The target is a bacterial protein encoded in the hypervariable junctions of pilus gene clusters. The site considered here spans a helix rich in acidic residues and the strands and loops beside it.

Target sequence: MNMMNCNGYAARIDYSDEDGLFVGHIVGIKDVVGFHGASVSELRAVFEEAVTDYLETCAKLGRAPQKPTRAS

The binder is a nanobody, with this starting sequence: QVQLVESGGALVQPGGSLRLSCAASGFTFDRSLDRWYRQAPGKEREWVAGIIGRRRRPSYEDSVEGRFTISRDDARNTVYLQMNSLKPEDTAVYYCTKSDSNYTGYPYRIYWGQGTQVTVSS

Predicted complex (target, then binder):
């Protein structure tokens, strides 16, 4: 499992042997948004939380959220 | 300085119940990701349950779902694990962890408690 999708965002998933956790990063945007989960089901939930929190933060700051870059 | 202290571990009979507590001090995350892990002698550490972000969405390992309940009391900065219908295979040292629910620009950091022993004796 290398990719997950949520609300138009995609994340690359890697496993960290050091921490014993899956680690995700949203791809295709310049803002750095990361998350981590101990299982696939938890990872899905924390990804959704990360996207929601990113969108809420953008709204609070009066910034348009970045959208993933289209393939050209 | 963040410290996590687990408590509530005990010796119980199969079918019994325990409530574990994880008190945090030093600082709080309103978006914290709180998890319980356990490690039995000679086995790898395994994830048990998590409670996710400000929305406090719980998640569980399949073998404990329906028997364990994770919850969080933000006012007391304390996380709980209610364990019902305990089985001998639940015997382990239980650890709580706390981290941000997401992170930007920095490596994530996970804080660990020292653990509390749960023994389910048949």
């Amino acid at each position: 499992m290398n990719m997950m999708n949520c609300n138009g965002y995609a994340a690359r998933i890697d496993y960290s042997d050091e921490d014993g956790l899956f680690v995700g990063h949203i791809v295709g945007i310049k803002d750095v948004v990361g998350f981590h989960g101990a299982s696939v089901s938890e990872l899905r939930a924390v990804f959704e939380e990360a996207v929601t929190d990113y969108l809420e933060t953008c709204a609070k700051l009066g910034r348009a959220p970045q959208k993933p870059t289209r393939a050209s | 300085q963040v410290q996590l202290v687990e408590s509530g571990g005990a010796l119980v009979q199969p079918g019994g119940s325990l409530r574990l507590s994880c008190a945090a001090s030093g600082f709080t995350f309103d978006r914290s990701l709180d998890r319980w892990y356990r490690q039995a002698p000679g086995k790898e550490r395994e994830w048990v349950a998590g409670i996710i972000g400000r929305r406090r969405r719980p998640s569980y390992e399949d073998s404990v779902e329906g028997r364990f309940t994770i919850s969080r009391d933000d006012a007391r900065n304390t996380v709980y694990l209610q364990m019902n219908s305990l089985k001998p295979e639940d015997t382990a040292v239980y650890y709580c962890t706390k981290s941000d629910s997401n992170y930007t620009g920095y490596p994530y950091r996970i804080y660990w408690g020292q653990g509390t022993q749960v023994t389910v004796s048949s």

All structures and effects described here come from computation, not from experiment. Residues are numbered sequentially along each chain, not by an antibody scheme, and every mutation is in the binder, whose variable loops are CDR1, CDR2 and CDR3. Each variant is made from and compared with the current lead, initially the starting design.

What happens with L33I, G50Q and R57G together? In CDR1, L33 rests on target H36. In CDR2, G50 grazes target E42 and R57 forms a salt bridge with target E48.

Prediction: The variant is less likely to bind, by the model. No reliable pose emerges, so the cause is uncertain, though glycine cannot replace the salt bridge.

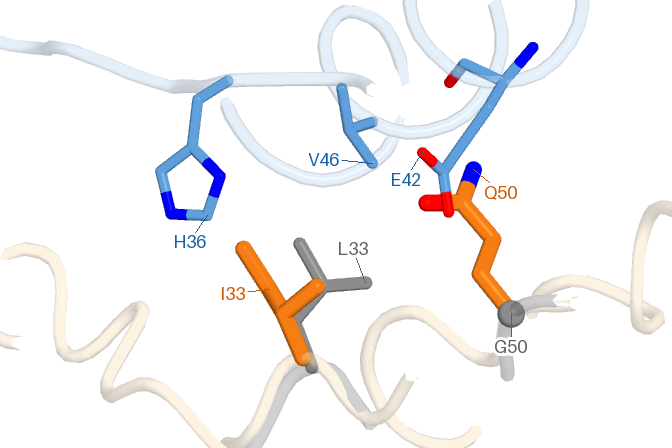
L33I and G50Q are overlaid on the earlier pose near target H36, E42 and V46, with old side chains gray, new ones orange and target residues blue. Only one of the repeated predictions is pictured each time, with dashes for its possible hydrogen bonds; some don't hold up in repeat predictions, and the text doesn't count them.

How do R31Y, R35F and Y103K fare? In CDR1, R31 brushes target D53, while R35 hydrogen-bonds to target H36 and pairs with E42. In CDR3, Y103 hydrogen-bonds to target H25 and lies against G34.

Prediction: The model makes binding less likely and cannot place the binder with confidence. Losing the polar contacts of R35 may matter, but any of the mutations could contribute.

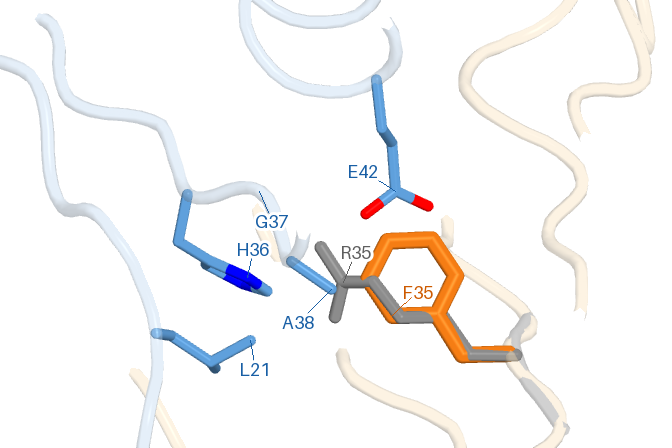
R35F is overlaid on the earlier pose near target H36, A38 and E42.

What does S101R do? This CDR3 serine has no steady contact with the target.

Prediction: Binding becomes more likely, by the model, and this variant is now the current lead. R101 forms salt bridges with target E49 and D53, suggesting that a long, positive side chain suits the acidic helix.

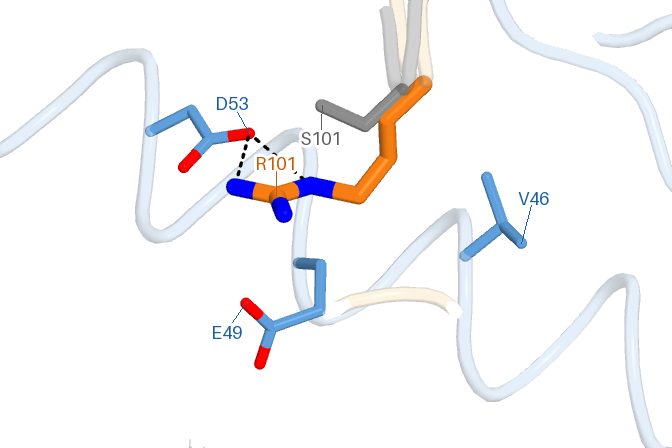
S101R is shown with target V46, E49 and D53.

What follows from R35W? The CDR1 arginine hydrogen-bonds to target H36, touches A38 and forms a salt bridge with E42.

Prediction: This variant is far less likely to bind, by the model. W35 lies against target H36 and V46 in a shifted pose. Its bulky ring probably cannot replace the polar links to both strand and helix.

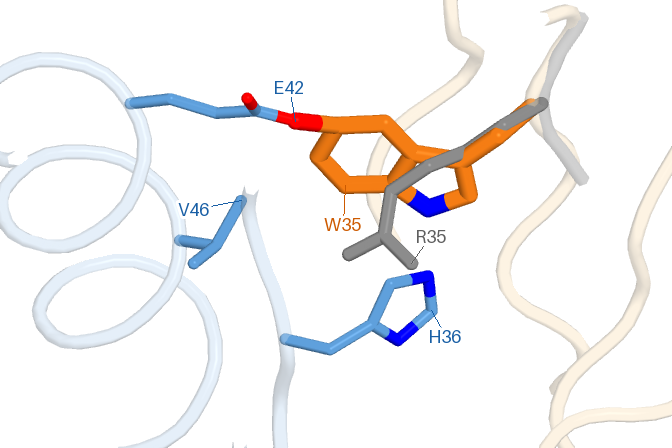
R35W is shown near target H36, E42 and V46, with the old binder overlaid on the new pose.

How does I52V compare? In CDR2, I52 sits against A45 and V46 of the target helix.

Prediction: By the model, binding is about as likely as before, and the current lead stays. V52 touches target A45, V46 and E49, so the smaller hydrophobic side chain seems sufficient.

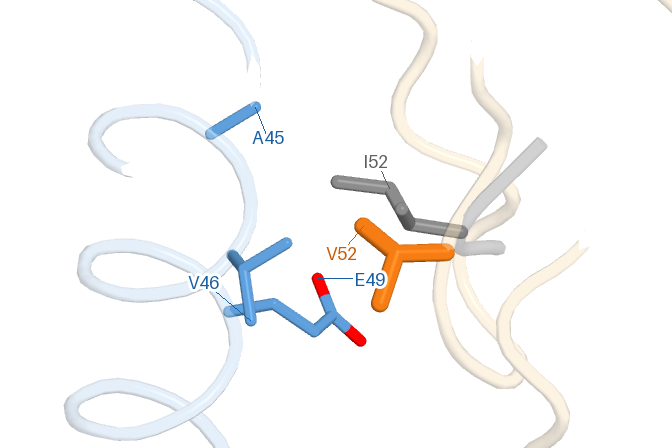
I52V is shown with target A45, V46 and E49.

What if I52V comes with R35H and Y108S? R35 links target H36 and E42, and I52 touches target A45 and V46. In CDR3, Y108 hydrogen-bonds to target D19 and covers V23 and H36.

Prediction: The model rates binding far less likely and gives no dependable pose. Since I52V alone is neutral, suspicion falls on R35H, Y108S or both.

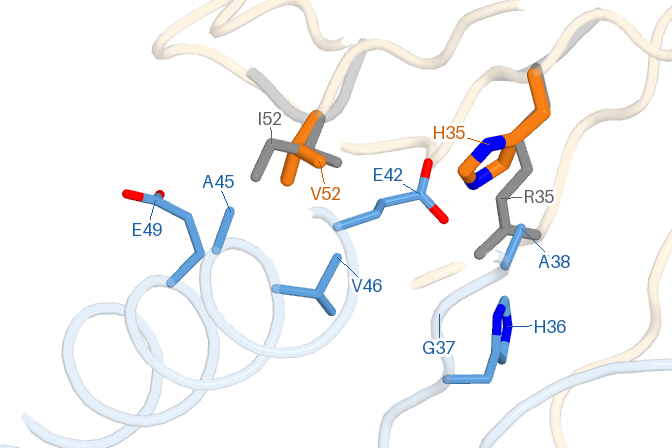
R35H and I52V are overlaid on the earlier pose near target H36, E42, A45 and V46.

What is the effect of S99Q? This CDR3 serine hydrogen-bonds to target H36.

Prediction: Binding is far less likely, by the model. There is no trustworthy pose to inspect, but glutamine may be too long for a bond made at serine's reach.

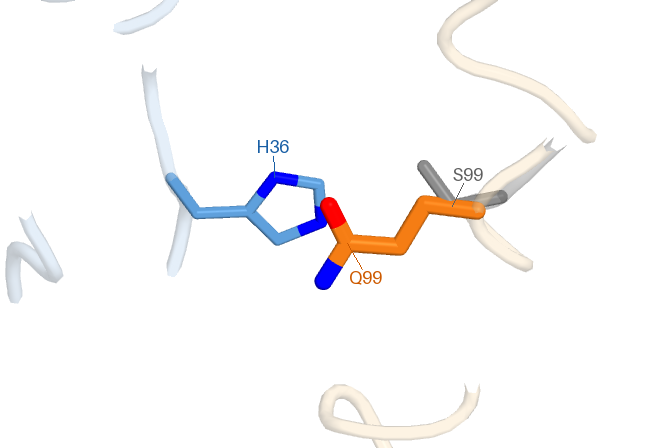
S99Q is overlaid on the earlier pose beside target H36.

How does Y108R fare? The CDR3 tyrosine lies across target D19, V23 and H36, hydrogen-bonding to the aspartate.

Prediction: The model finds the variant much less likely to bind and leaves its placement uncertain. A positive charge near target D19 apparently does not make up for the ring's packing.

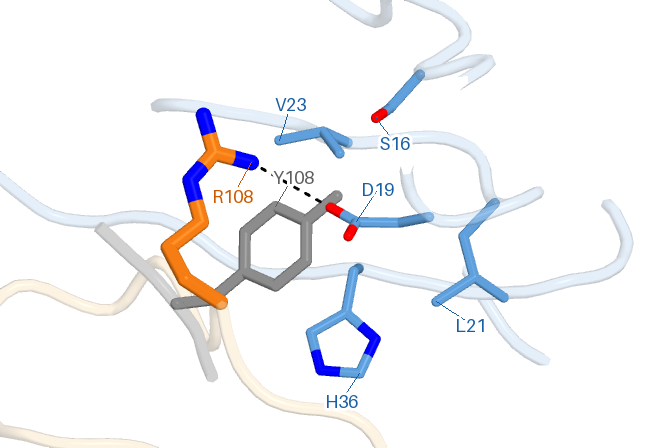
Y108R is shown with target D19, L21, V23 and H36.

What do R35Y, R56H and S59K do together? R35 bonds to target H36 and E42. In CDR2, R56 forms salt bridges with target E48 and E49, and S59 just reaches target E42.

Prediction: They leave the nanobody less likely to bind, by the model. The pose shifts, with Y35 against target H36, H56 hydrogen-bonded to target E49 and K59 lacking a steady partner. The lost salt bridges are a plausible cause.

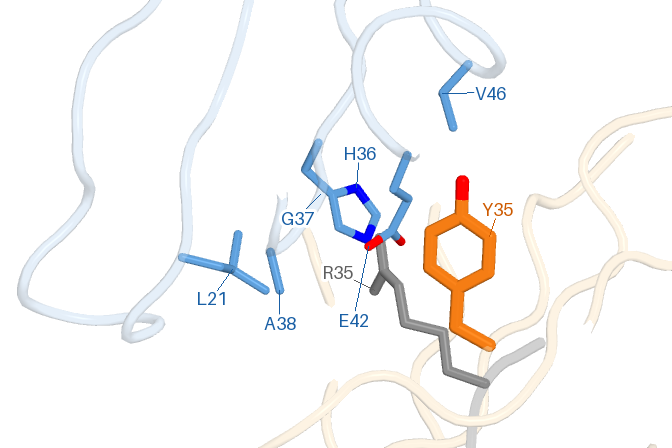
R35Y is shown with target H36, A38 and E42.

What about R35Q, which puts a neutral polar group in place of the arginine linking target H36 and E42?

Prediction: By the model, binding is far less likely, and no pose is convincing. Glutamine can donate hydrogen bonds, so arginine's charge or reach is probably what is missing.

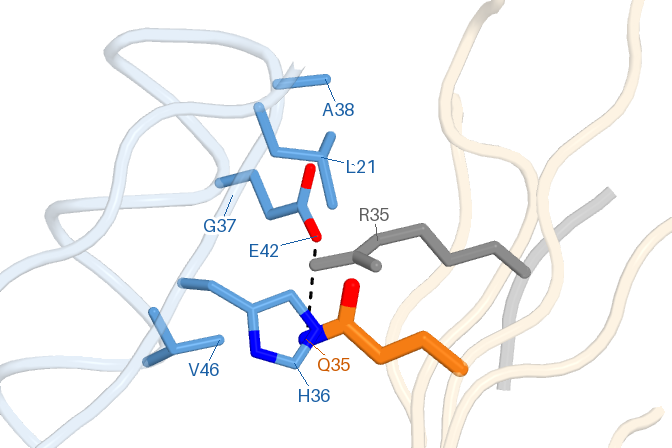
R35Q is shown with target H36, A38 and E42.

What comes of S59R? This CDR2 serine makes only glancing contact with target E42.

Prediction: The variant is much less likely to bind, by the model. With no reliable pose, contacts cannot explain why, though arginine may simply lack room here.

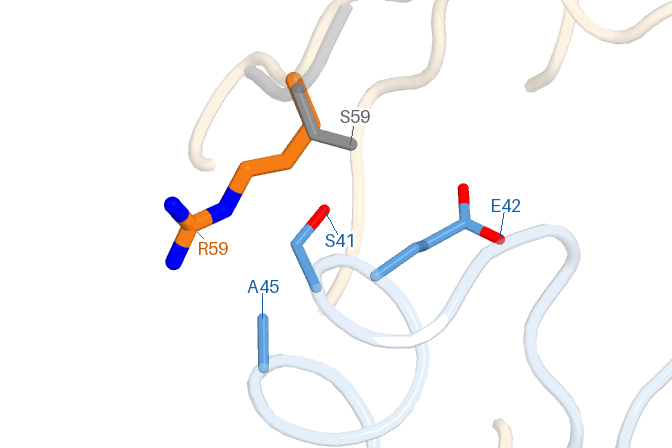
S59R is overlaid on the earlier pose near target S41, E42 and A45.

How do R35K, S59N and N102K compare? R35 bonds to target H36 and E42, and S59 grazes that glutamate. In CDR3, N102 touches target A50 and hydrogen-bonds to D53.

Prediction: The model judges binding less likely. In a shifted pose, K35 keeps the salt bridge to target E42 and the bond to the H36 backbone, but loses the other hydrogen bond to that histidine. N59 brushes target A45, and K102 has no steady contact. Lysine may only partly mimic arginine, though its effect is not isolated.

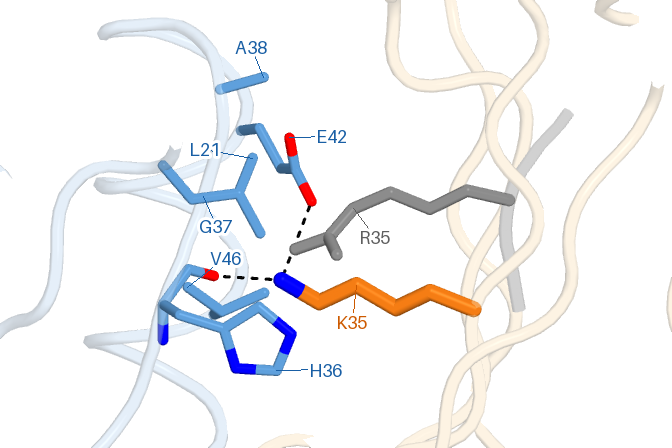
R35K is shown with target H36, A38 and E42.

What does T104Y do? This CDR3 threonine scarcely contacts target V32.

Prediction: Binding becomes far less likely, by the model. No dependable pose is available to explain it, but a large ring might disturb the loop's shape.

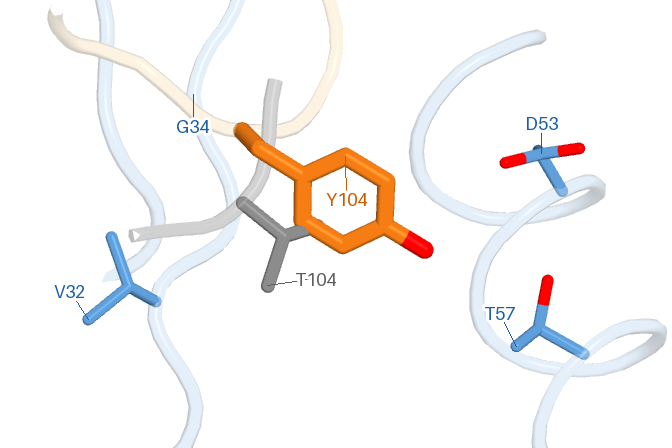
T104Y is shown with target V32, G34 and D53.

What happens with I52V, R101S and Y108P? I52 touches target A45 and V46, R101 pairs with target E49 and D53, and Y108 covers target D19, V23 and H36.

Prediction: This variant is more likely to bind, by the model, and becomes the current lead with all three mutations. V52 keeps the helix contacts, the restored S101 touches the target only lightly, and P108 sits against target L21 and H36. Proline may supply compact packing while stiffening CDR3. It is the likeliest contributor given the earlier single mutations at 52 and 101, but it is not tested alone.

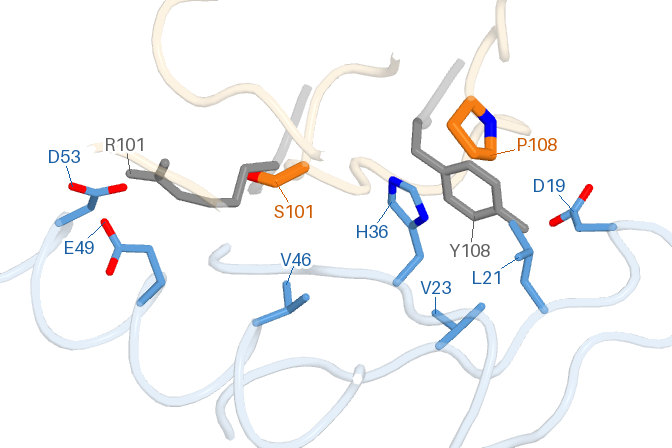
Y108P and R101S are shown with target D19, L21, H36, E49 and D53.

How do G50S, R57K and P108R fare? G50 grazes target E42, and P108 rests on target L21 and H36. R57 now forms salt bridges with target E48 and E49 and hydrogen-bonds to T52.

Prediction: The model makes binding far less likely. S50 hydrogen-bonds to target E42 and R108 pairs with target D19, while K57 keeps only the bridge to target E48. The new polar contacts apparently do not offset the loss of helix contacts or of proline's rigidity.

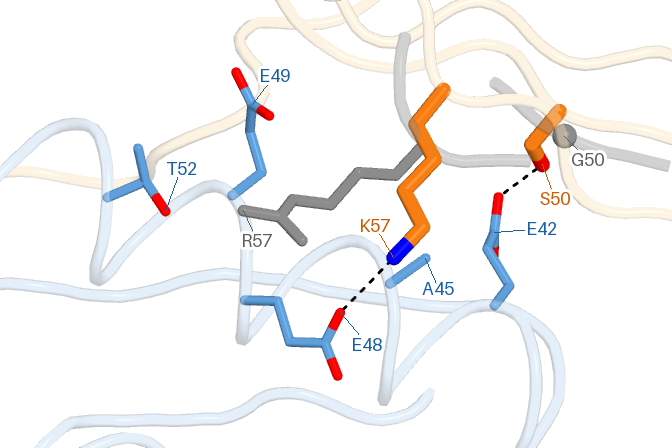
R57K and G50S are shown with target E42, E48, E49 and T52.

What does R35H do on its own? In the current lead, R35 hydrogen-bonds to target H36, touches A38 and pairs with E42.

Prediction: By the model, the variant is far less likely to bind, and its pose is unresolved. Histidine is shorter and mostly uncharged, so it probably cannot make the same links.

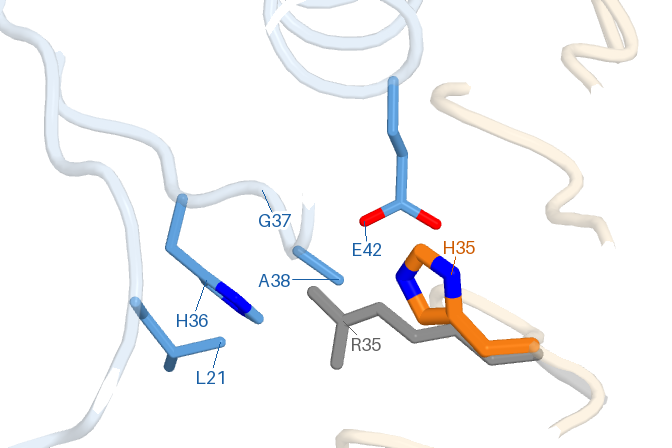
R35H is overlaid on the earlier pose near target H36, A38 and E42.

What is the effect of P107V? This CDR3 proline lies against D19 in a target loop.

Prediction: Binding is much less likely, by the model. V107 touches target D19, V23 and H36, so local contacts do not explain the drop. Binder R55 and R57 lose hydrogen bonds to the helix, hinting that the proline helps seat the wider interface.

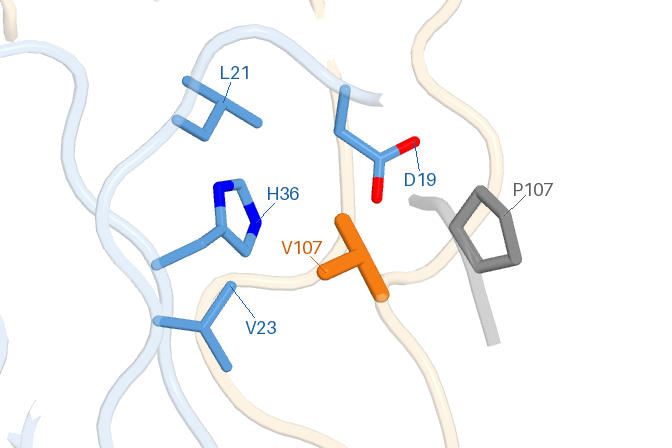
P107V is shown with target D19, V23 and H36.

What follows from S101Y? The CDR3 serine lightly touches target G34, F35, H36 and V46.

Prediction: The model finds this variant more likely to bind, and it becomes the current lead. Y101 packs against target V46 and A50 and hydrogen-bonds to D53, while its backbone bonds to that of target H36. Tyrosine seems to suit a nonpolar patch with an acid at its far end.

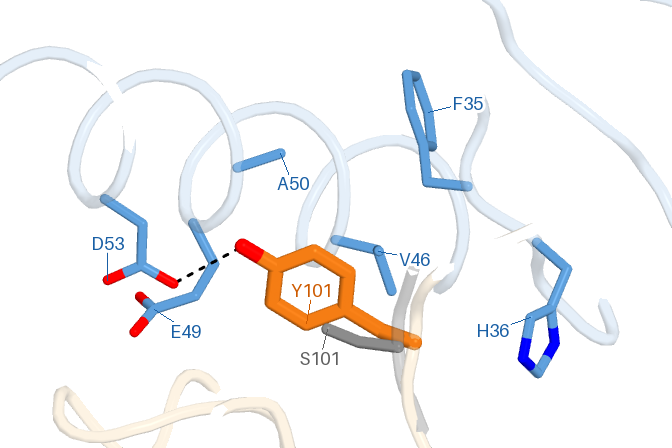
S101Y is shown with target H36, V46, A50 and D53.

How does Y101I compare? The tyrosine spans from the target's H36 backbone across V46 and A50 to D53.

Prediction: The variant is far less likely to bind, by the model. I101 gives up those contacts and rests on target E49. A short, branched, nonpolar side chain probably cannot reach and engage target D53 as tyrosine and arginine do.

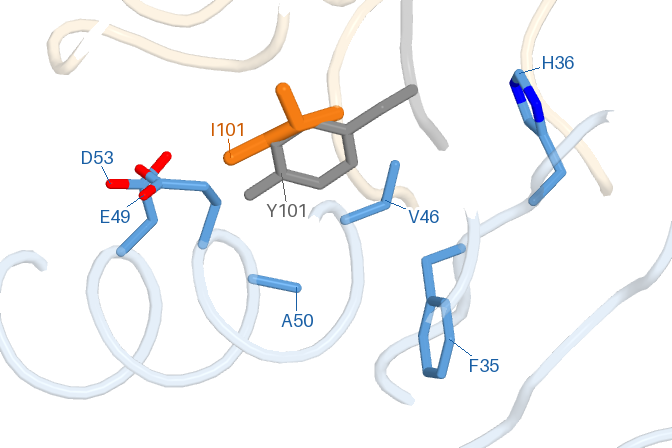
Y101I is shown with target H36, V46, E49 and D53.

The best design overall carries I52V, S101Y and Y108P. By the model, it is far more likely to bind than the starting design, and its interface is predicted with confidence.

Final sequence: QVQLVESGGALVQPGGSLRLSCAASGFTFDRSLDRWYRQAPGKEREWVAGIVGRRRRPSYEDSVEGRFTISRDDARNTVYLQMNSLKPEDTAVYYCTKSDYNYTGYPPRIYWGQGTQVTVSS

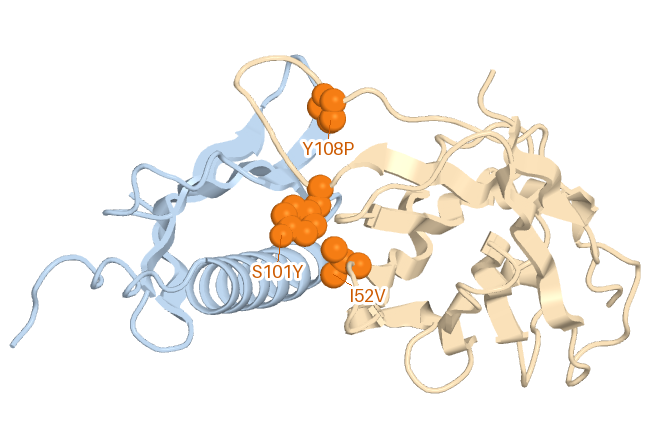
The whole final complex shows the target in pale blue and the binder in pale orange, with side chains that differ from the start as orange spheres.

The predictions favor a binder that holds both the target's H36 strand and its acidic helix. Arginine at binder position 35 joins target H36 to E42, and every variant replacing it fares worse. Tyrosine at 101 also spans strand and helix, reaching target D53. Binder R54, R55 and R57 meet the helix's acids, while isoleucine or valine at 52 covers target A45 and V46. Binder L33, W47 and Y103 add packing around target H36 and E42.

In CDR3, the predictions favor a small serine at 99 and proline at 107, and probably proline at 108 too. They argue against arginine at 59 or 108, tyrosine at 104 and isoleucine at 101. Although the site is acidic, added positive charge appears to help only where the side chain also fits.